User: What surface does this minibinder cover on its target, a bacterial type I restriction modification DNA specificity domain-containing protein?

Target: MAMNEKVVMVSNGYDRIDGRNAYQSDIKSLTLGEPVLDENKKMQIAAQIWKTGKDGKLFLAQELPIHQVFDLMIFLSRTLLYFKDAYRLPLLYDPEKPTVERIGVQGGVLPVEVCTDNPNINEDIKAFAQSLNDIGELIGERQRVLSRILEELELY

Starting binder: MTLYEQAQEARKAISDPNDDRALNRLASLLRRLQDEGEDEDAGKVGREFRDRHGSRALHRLVSRV

The predicted pose of the binder on its target:
Amino acid sequence: MAMNEKVVMVSNGYDRIDGRNAYQSDIKSLTLGEPVLDENKKMQIAAQIWKTGKDGKLFLAQELPIHQVFDLMIFLSRTLLYFKDAYRLPLLYDPEKPTVERIGVQGGVLPVEVCTDNPNINEDIKAFAQSLNDIGELIGERQRVLSRILEELELY
Amino acid sequence: MTLYEQAQEARKAISDPNDDRALNRLASLLRRLQDEGEDEDAGKVGREFRDRHGSRALHRLVSRV
């Protein structure tokens, strides 16, 4: 699907980030504008991720209302806070109490849980914790940039 | 005594969660447990330490692991 004529904001050249951190990304562009994929959404603003396909053509890979992009970032951030300690003790979680953090959104609380119904969770959580540590500098750089921008938004 | 039993005895002996010598001893035992592949035992000891002394104390402990 071609880039929507109702796109308002664009960031091109996302694929060039690889030269800094040795990631090979197939994401080409990020956009903000009217929703394309979900006509039943009541929100008027969505974020879109555009990728280059195997045929070399750009396609819309993902679309979310912008408030759900923030919700995903909150979920990620709560997970990262948990793993600051759990990285060193990867089986710290309590199998009988899988909720490790909570997210306050839309006047409610969503739990962040270790997936104890996964029969391989102990191996998977150790591998996940190691992966978070291995990309710690990539995540840390992005966290610092985001934190500064969010602080500016709050001043106003 | 097993390594796990030593870790549990070290945890139970801690009355002041700011005691550096006690935290260093417990952290060393947890590290040894994980070096031996006993990650579930180490996790259990760490969780029980948090239950008694709180999350800030846990952070001080695991920073030594």
């Amino acid at each position: 699907m071609a880039m929507n004529e109702k796109v308002v904001m664009v960031s091109n050249g996302y694929d060039r980030i690889d030269g800094r951190n040795a990631y090979q990304s197939d994401i080409k562009s990020l956009t903000l504008g009217e929703p394309v994929l979900d006509e039943n959404k009541k929100m008027q603003i969505a974020a879109q991720i555009w990728k280059t396909g195997k045929d070399g053509k750009l396609f819309l890979a993902q679309e979310l209302p912008i408030h759900q992009v923030f919700d995903l970032m909150i979920f990620l951030s709560r997970t990262l806070l948990y793993f600051k300690d759990a990285y060193r003790l990867p089986l710290l979680y309590d199998p009988e109490k899988p909720t490790v953090e909570r997210i306050g959104v839309q006047g409610g609380v969503l739990p962040v849980e270790v997936c104890t119904d996964n029969p391989n969770i102990n191996e998977d959580i150790k591998a996940f914790a190691q992966s978070l540590n291995d990309i710690g500098e990539l995540i840390g750089e992005r966290q610092r940039v985001l934190s500064r921008i969010l602080e500016e938004l709050e001043l106003y | 005594m097993t390594l796990y039993e030593q870790a549990q005895e070290a945890r139970k002996a801690i009355s002041d969660p700011n005691d550096d010598r006690a935290l260093n001893r417990l952290a060393s035992l947890l590290r040894r447990l994980q070096d031996e592949g006993e990650d579930e035992d180490a996790g259990k000891v760490g969780r029980e330490f948090r239950d008694r002394h709180g999350s800030r104390a846990l952070h001080r402990l695991v920073s030594r692991v």

Expert: Mainly a loop spanning the target's L89 to D94, with exposed leucines and backbone groups, flanked by helical residues D85, R88, N122 and K126. Binder helices 2, 3 and 4 lie against it. All structures and binding outcomes here are computed, not measured. Each trial mutates the template, the best design so far.

User: What do D39K and E40Q do in binder helix 3?

Expert: They are expected to reduce affinity. D39's salt bridge to target K126 disappears, as does E40's hydrogen bond to target N122. Lysine still rests on target L91, but its charge probably suits K126 poorly.

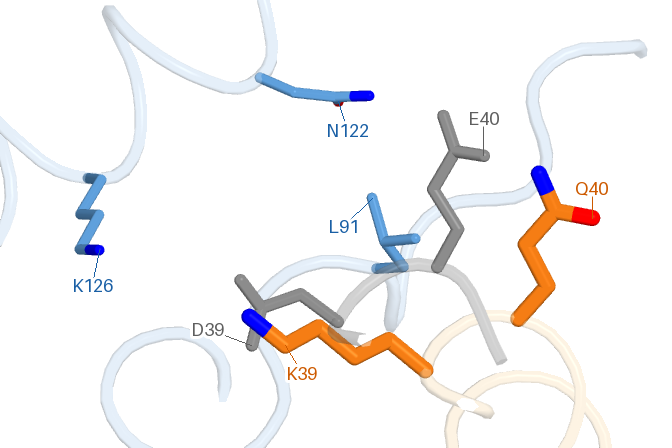
D39K and E40Q near target L91, N122 and K126, with old side chains gray, new ones orange and target residues blue. These views use one predicted model apiece and draw its polar contacts as dashes; some don't hold up in repeat predictions, and the text doesn't count them.

User: And Q34F, D39E and R47T?

Expert: That variant ranks far lower, with no reliable placement. In the template, Q34 in helix 2 and R47 in helix 3 hydrogen-bond to the target's backbone, at R88 and at L92 and Y93 respectively. Phenylalanine cannot donate such bonds, and threonine may be too short.

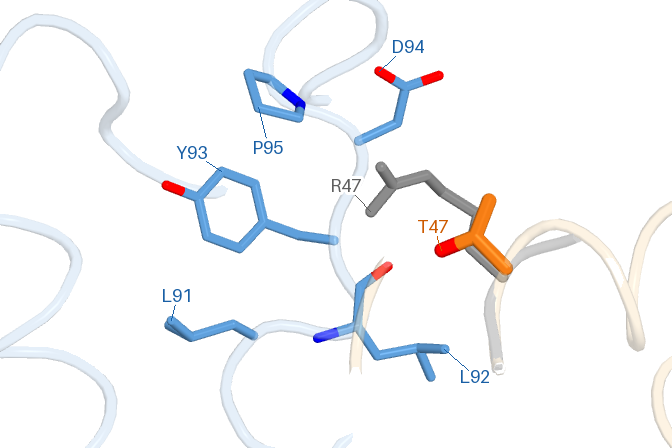
R47T overlaid on the template's pose, beside target L92, Y93 and D94.

User: What about R47M with L58R?

Expert: The calculation strongly disfavors them, and the binding mode is uncertain. Methionine lacks R47's hydrogen-bonding group, while arginine puts a charge where helix 4's L58 meets the hydrophobic target L92. Either could hurt.

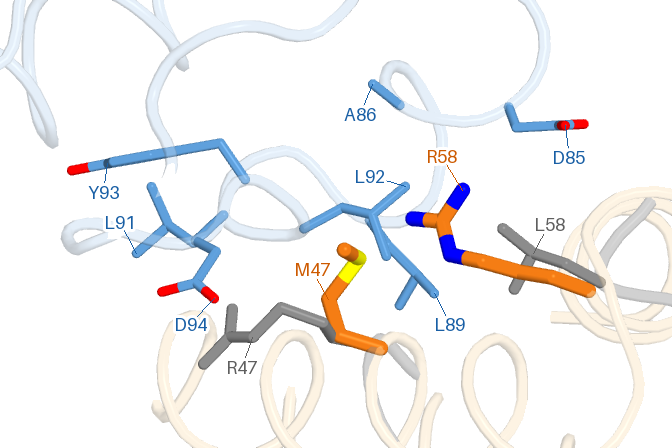
R47M and L58R on the template's pose, near target D85, L92 and Y93.

User: How do Q34F, E40H and V62Q fare?

Expert: They give a poorer predicted binder, without a trustworthy pose. Besides altering two hydrogen-bonding residues, they make position 62 polar, where helix 4's valine nestles against target D85, R88 and L89.

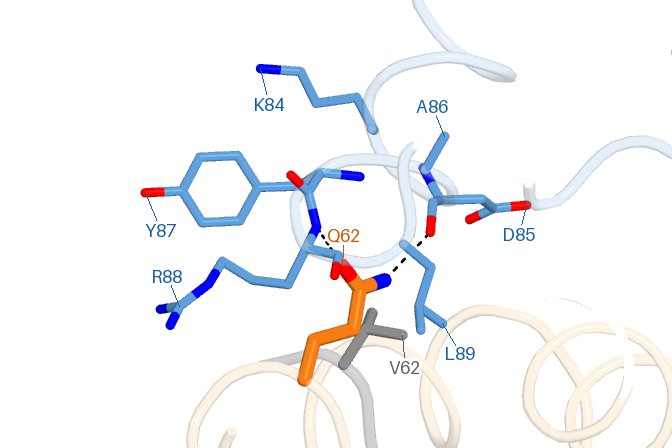
V62Q beside target D85, R88 and L89.

User: What happens with L30I, A42V and R47Y?

Expert: This design ranks higher and becomes the template. In helix 3, A42 only grazes target L89, whereas valine packs against L89 and P90. Tyrosine trades R47's backbone bonds for packing along target L92 through P95. That added coverage plausibly outweighs I30's lighter touch on L89 from helix 2 and E40's lost contacts, though no mutation is isolated.

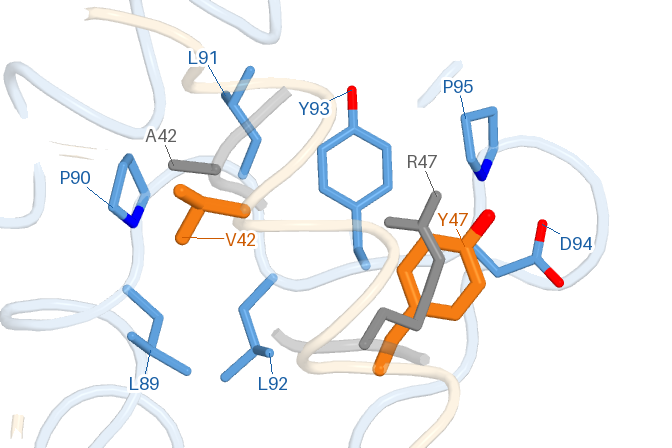
R47Y and A42V along target L89 through P95.

User: Then V42W and Y47F?

Expert: They are far inferior by the score, and the model cannot place the binder convincingly. Tryptophan may crowd target L89 and P90, which valine fits against. Phenylalanine keeps a ring but drops the hydroxyl, whose importance remains unknown.

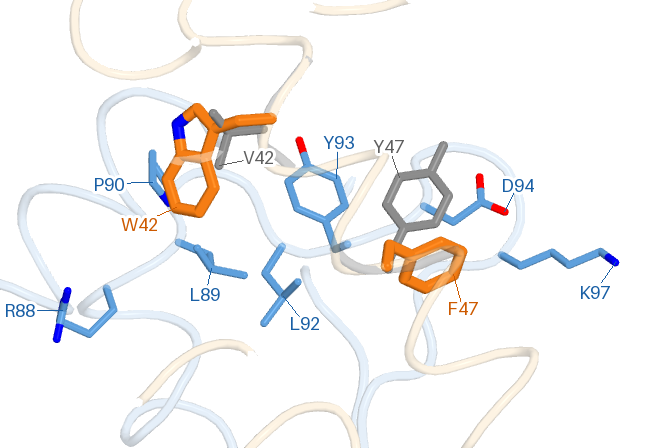
Y47F and V42W on the template's pose, near target L89, P90 and Y93.

User: What of D39A, G46K and L58F?

Expert: Predicted affinity is sharply reduced, with no dependable pose. Alanine cannot pair with target K126. Helix 3's G46 skims target L89 and L92, possibly leaving little room for lysine, and phenylalanine enlarges the side chain meeting target D85 and L92.

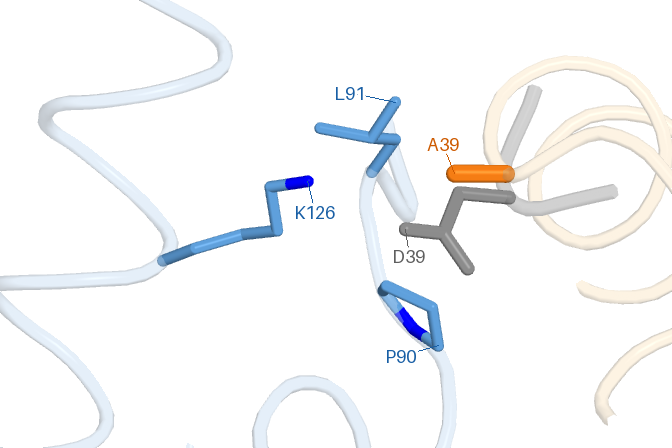
D39A on the template's pose, near target P90, L91 and K126.

User: And I30V, E40I and G46V?

Expert: They rank much lower, leaving the placement unresolved. All three template residues brush the target only lightly, so contacts explain little. Branched valine at 46 might obstruct helix 3's approach.

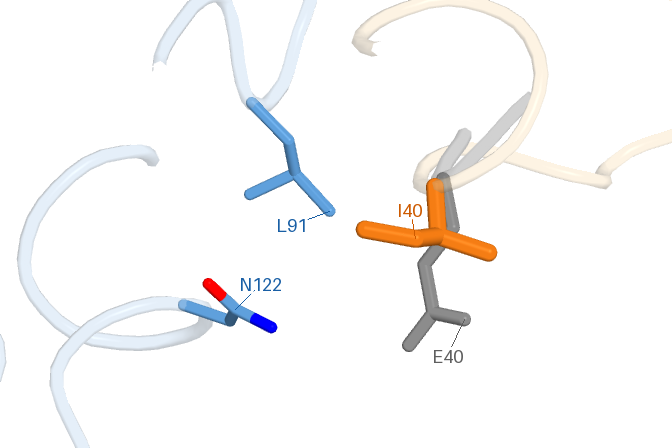
E40I on the template's pose, near target L91 and N122.

User: How about R32Q with D39G?

Expert: The result is a much poorer predicted binder with no settled pose. Helix 2's R32 has no consistent target contact, so suspicion falls on glycine, which lacks the side chain that meets target P90, L91 and K126 and may loosen helix 3.

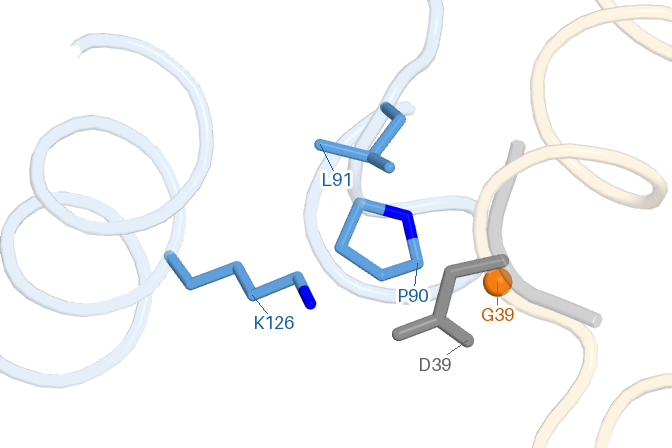
D39G beside target P90, L91 and K126.

User: What do Y47W and V62I do?

Expert: They are heavily disfavored by the calculation. Tryptophan keeps target L92 and Y93 but leaves D94 and P95 for V100. Isoleucine retains only L89 of valine's three partners, and binder V42 and V65 lose L89. The larger residues seem to disturb the fit, despite a new salt bridge from binder R50 to target D85.

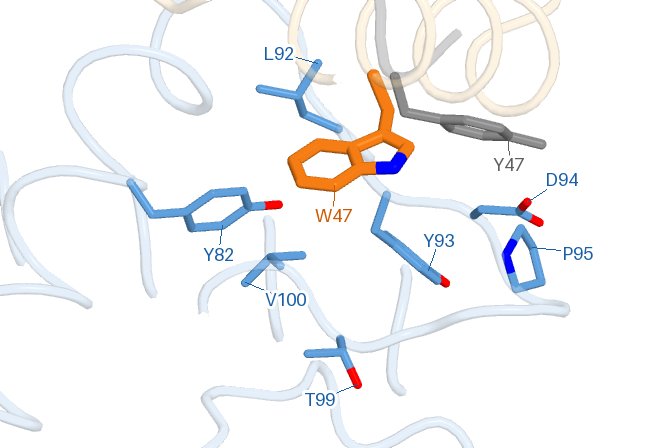
Y47W among target L92, Y93, D94, P95 and V100.

User: And G46P with Y47G?

Expert: The pair ranks far lower, and no credible pose emerges. Glycine removes the ring covering target L92 through P95, and proline beside it probably distorts helix 3.

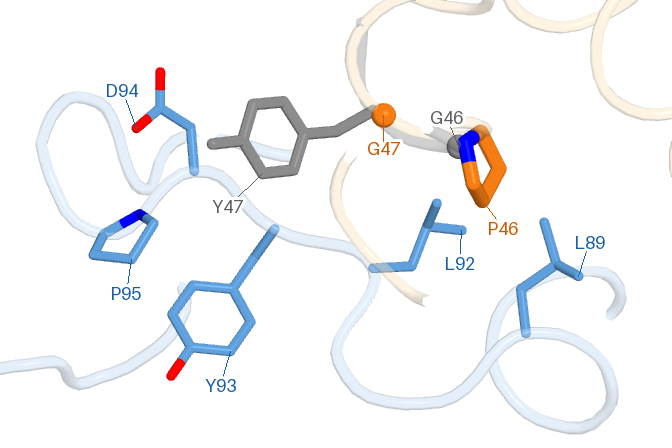
Y47G and G46P on the template's pose, near target L92 through P95.

User: What about G46A with Y47R?

Expert: These are expected to reduce affinity greatly. Alanine grazes target L89 and L92 as glycine does. Arginine bonds to the target backbone at L91 and Y93 but misses P95, while binder D39 loses its salt bridge and V42 loses L89. The starting design accommodates R47, so the cause may be alanine or the combination.

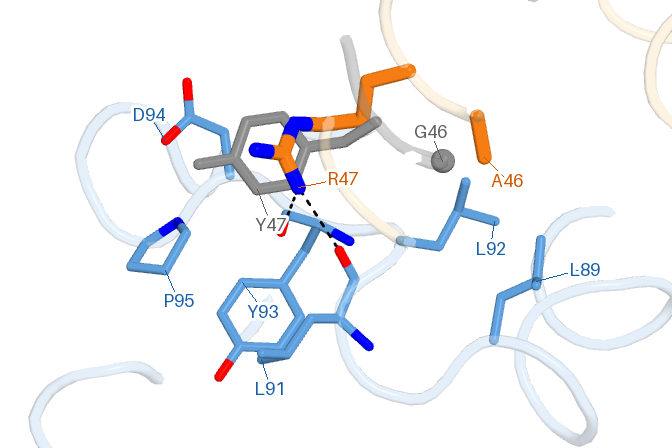
Y47R and G46A beside target L89, L92, Y93 and P95.

User: How do Q34M and R50H turn out?

Expert: Much inferior by the score. Methionine cannot make Q34's bond to the backbone of target R88, and histidine loses the light contacts of helix 3's R50 around target Y82 and V100. The binder shifts, and its L58 leaves target L92. Which mutation drives this is unclear.

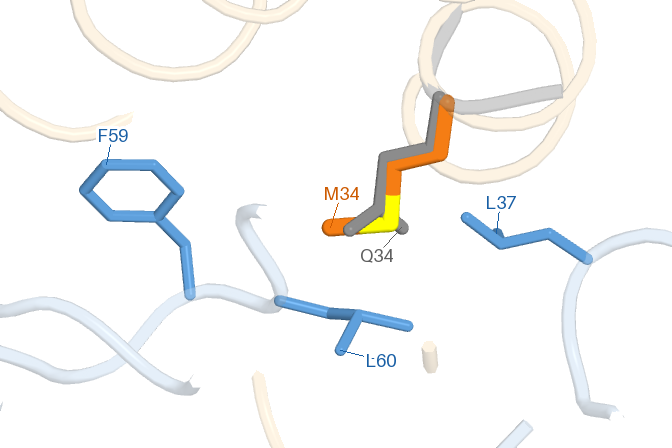
Q34M near target L37, F59 and L60, with the template overlaid on the new pose.

User: And I30R with V62A?

Expert: They make a far poorer predicted binder, whose position is uncertain. Alanine likely leaves a gap against target D85, R88 and L89, and arginine brings charge near the nonpolar L89.

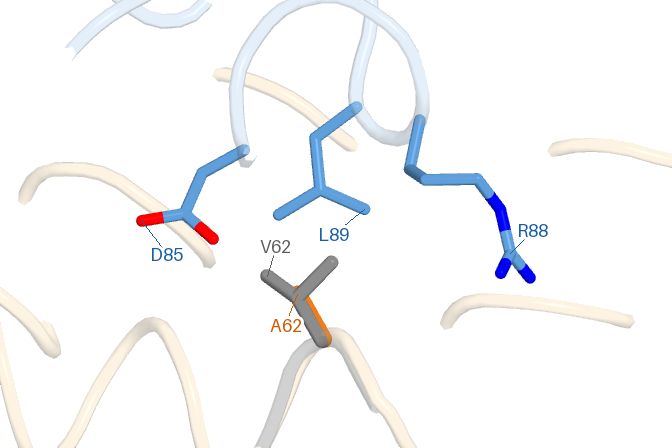
V62A on the template's pose, beside target D85, R88 and L89.

User: What do Q34I and E40R do?

Expert: They are favored by the calculation and carried forward into the template. E40 only grazes target L91 and N122, but arginine donates hydrogen bonds to the backbone of L91 and Y93 and lies against L91 and P95. Isoleucine gives up Q34's bond and merely brushes target R88 through P90. Arginine is therefore the likelier contributor, though it is not tested alone.

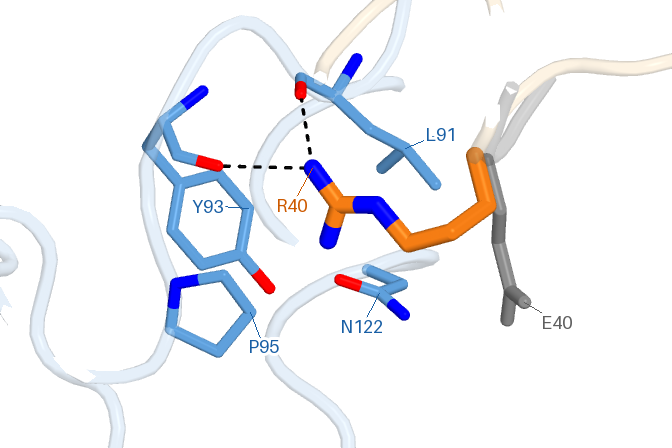
E40R among target L91, Y93, P95 and N122.

User: What about R50N, S55T and V65I?

Expert: That design ranks much lower. In the template, the binder's terminal V65 packs against target L89 and bonds to R88 through its own backbone, while R50 and helix 4's S55 touch lightly. Now the binder moves, none of the three holds a contact, and L58 leaves target L92. The contacts don't reveal why.

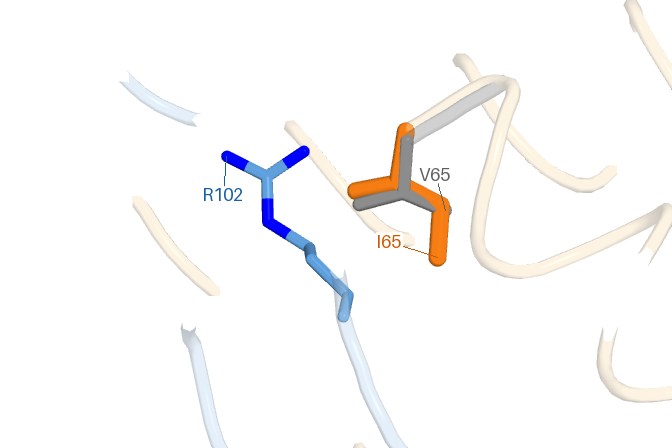
V65I near target R102, with the template overlaid on the new pose.

User: And V42Y with V65N?

Expert: The calculation disfavors them strongly and finds no convincing pose. Both valines pack against target L89. Tyrosine may be too bulky at 42, as tryptophan may be, and asparagine too polar at 65.

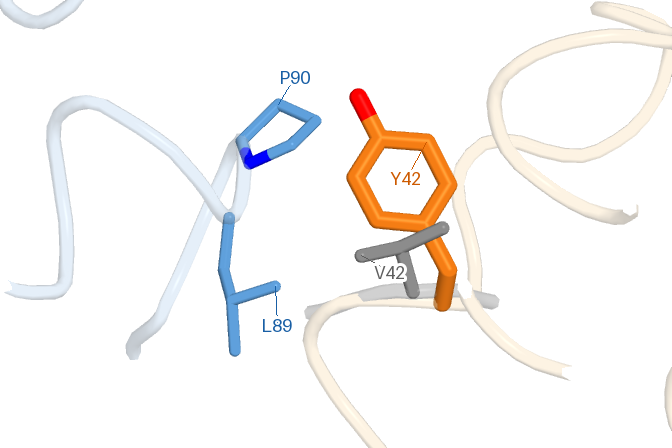
V42Y on the template's pose, beside target L89 and P90.

User: Which design is best overall?

Expert: The one carrying L30I, Q34I, E40R, A42V and R47Y. It ranks far above the start, with a confidently predicted interface.

Final binder: MTLYEQAQEARKAISDPNDDRALNRLASLIRRLIDEGEDRDVGKVGYEFRDRHGSRALHRLVSRV

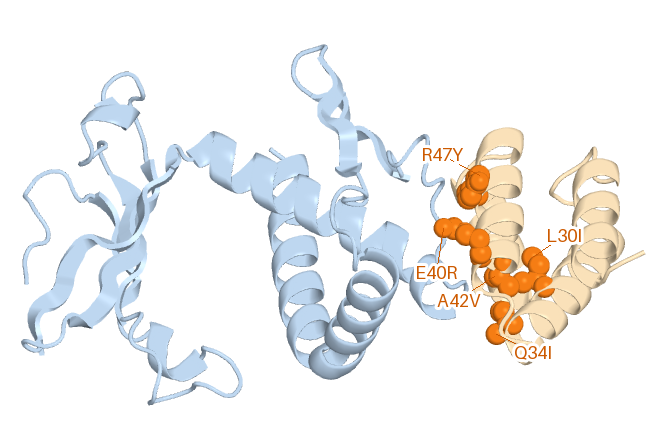
The final complex, target pale blue and binder pale orange, with mutated side chains as orange spheres.

User: So what does this target want from a binder?

Expert: The predictions favor close coverage of its L89 to P95 loop, mostly by binder helix 3. That means an acidic D39 for target K126, a long donor like R40 for the loop's backbone, a compact hydrophobic V42 against L89 and P90, and Y47's ring over Y93 and D94. Binder G43 adds a backbone hydrogen bond to P90.

Further along the binder, they favor medium-sized aliphatic residues, with L58 on target L92 and V62 and V65 on L89, plus H59 hydrogen-bonding to target D85.

They disfavor variants that remove the acid at 39, put large aromatics at 42, replace G46 or Y47, or change the size or polarity of 58, 62 and 65. Since every trial combines mutations, these preferences are inferences.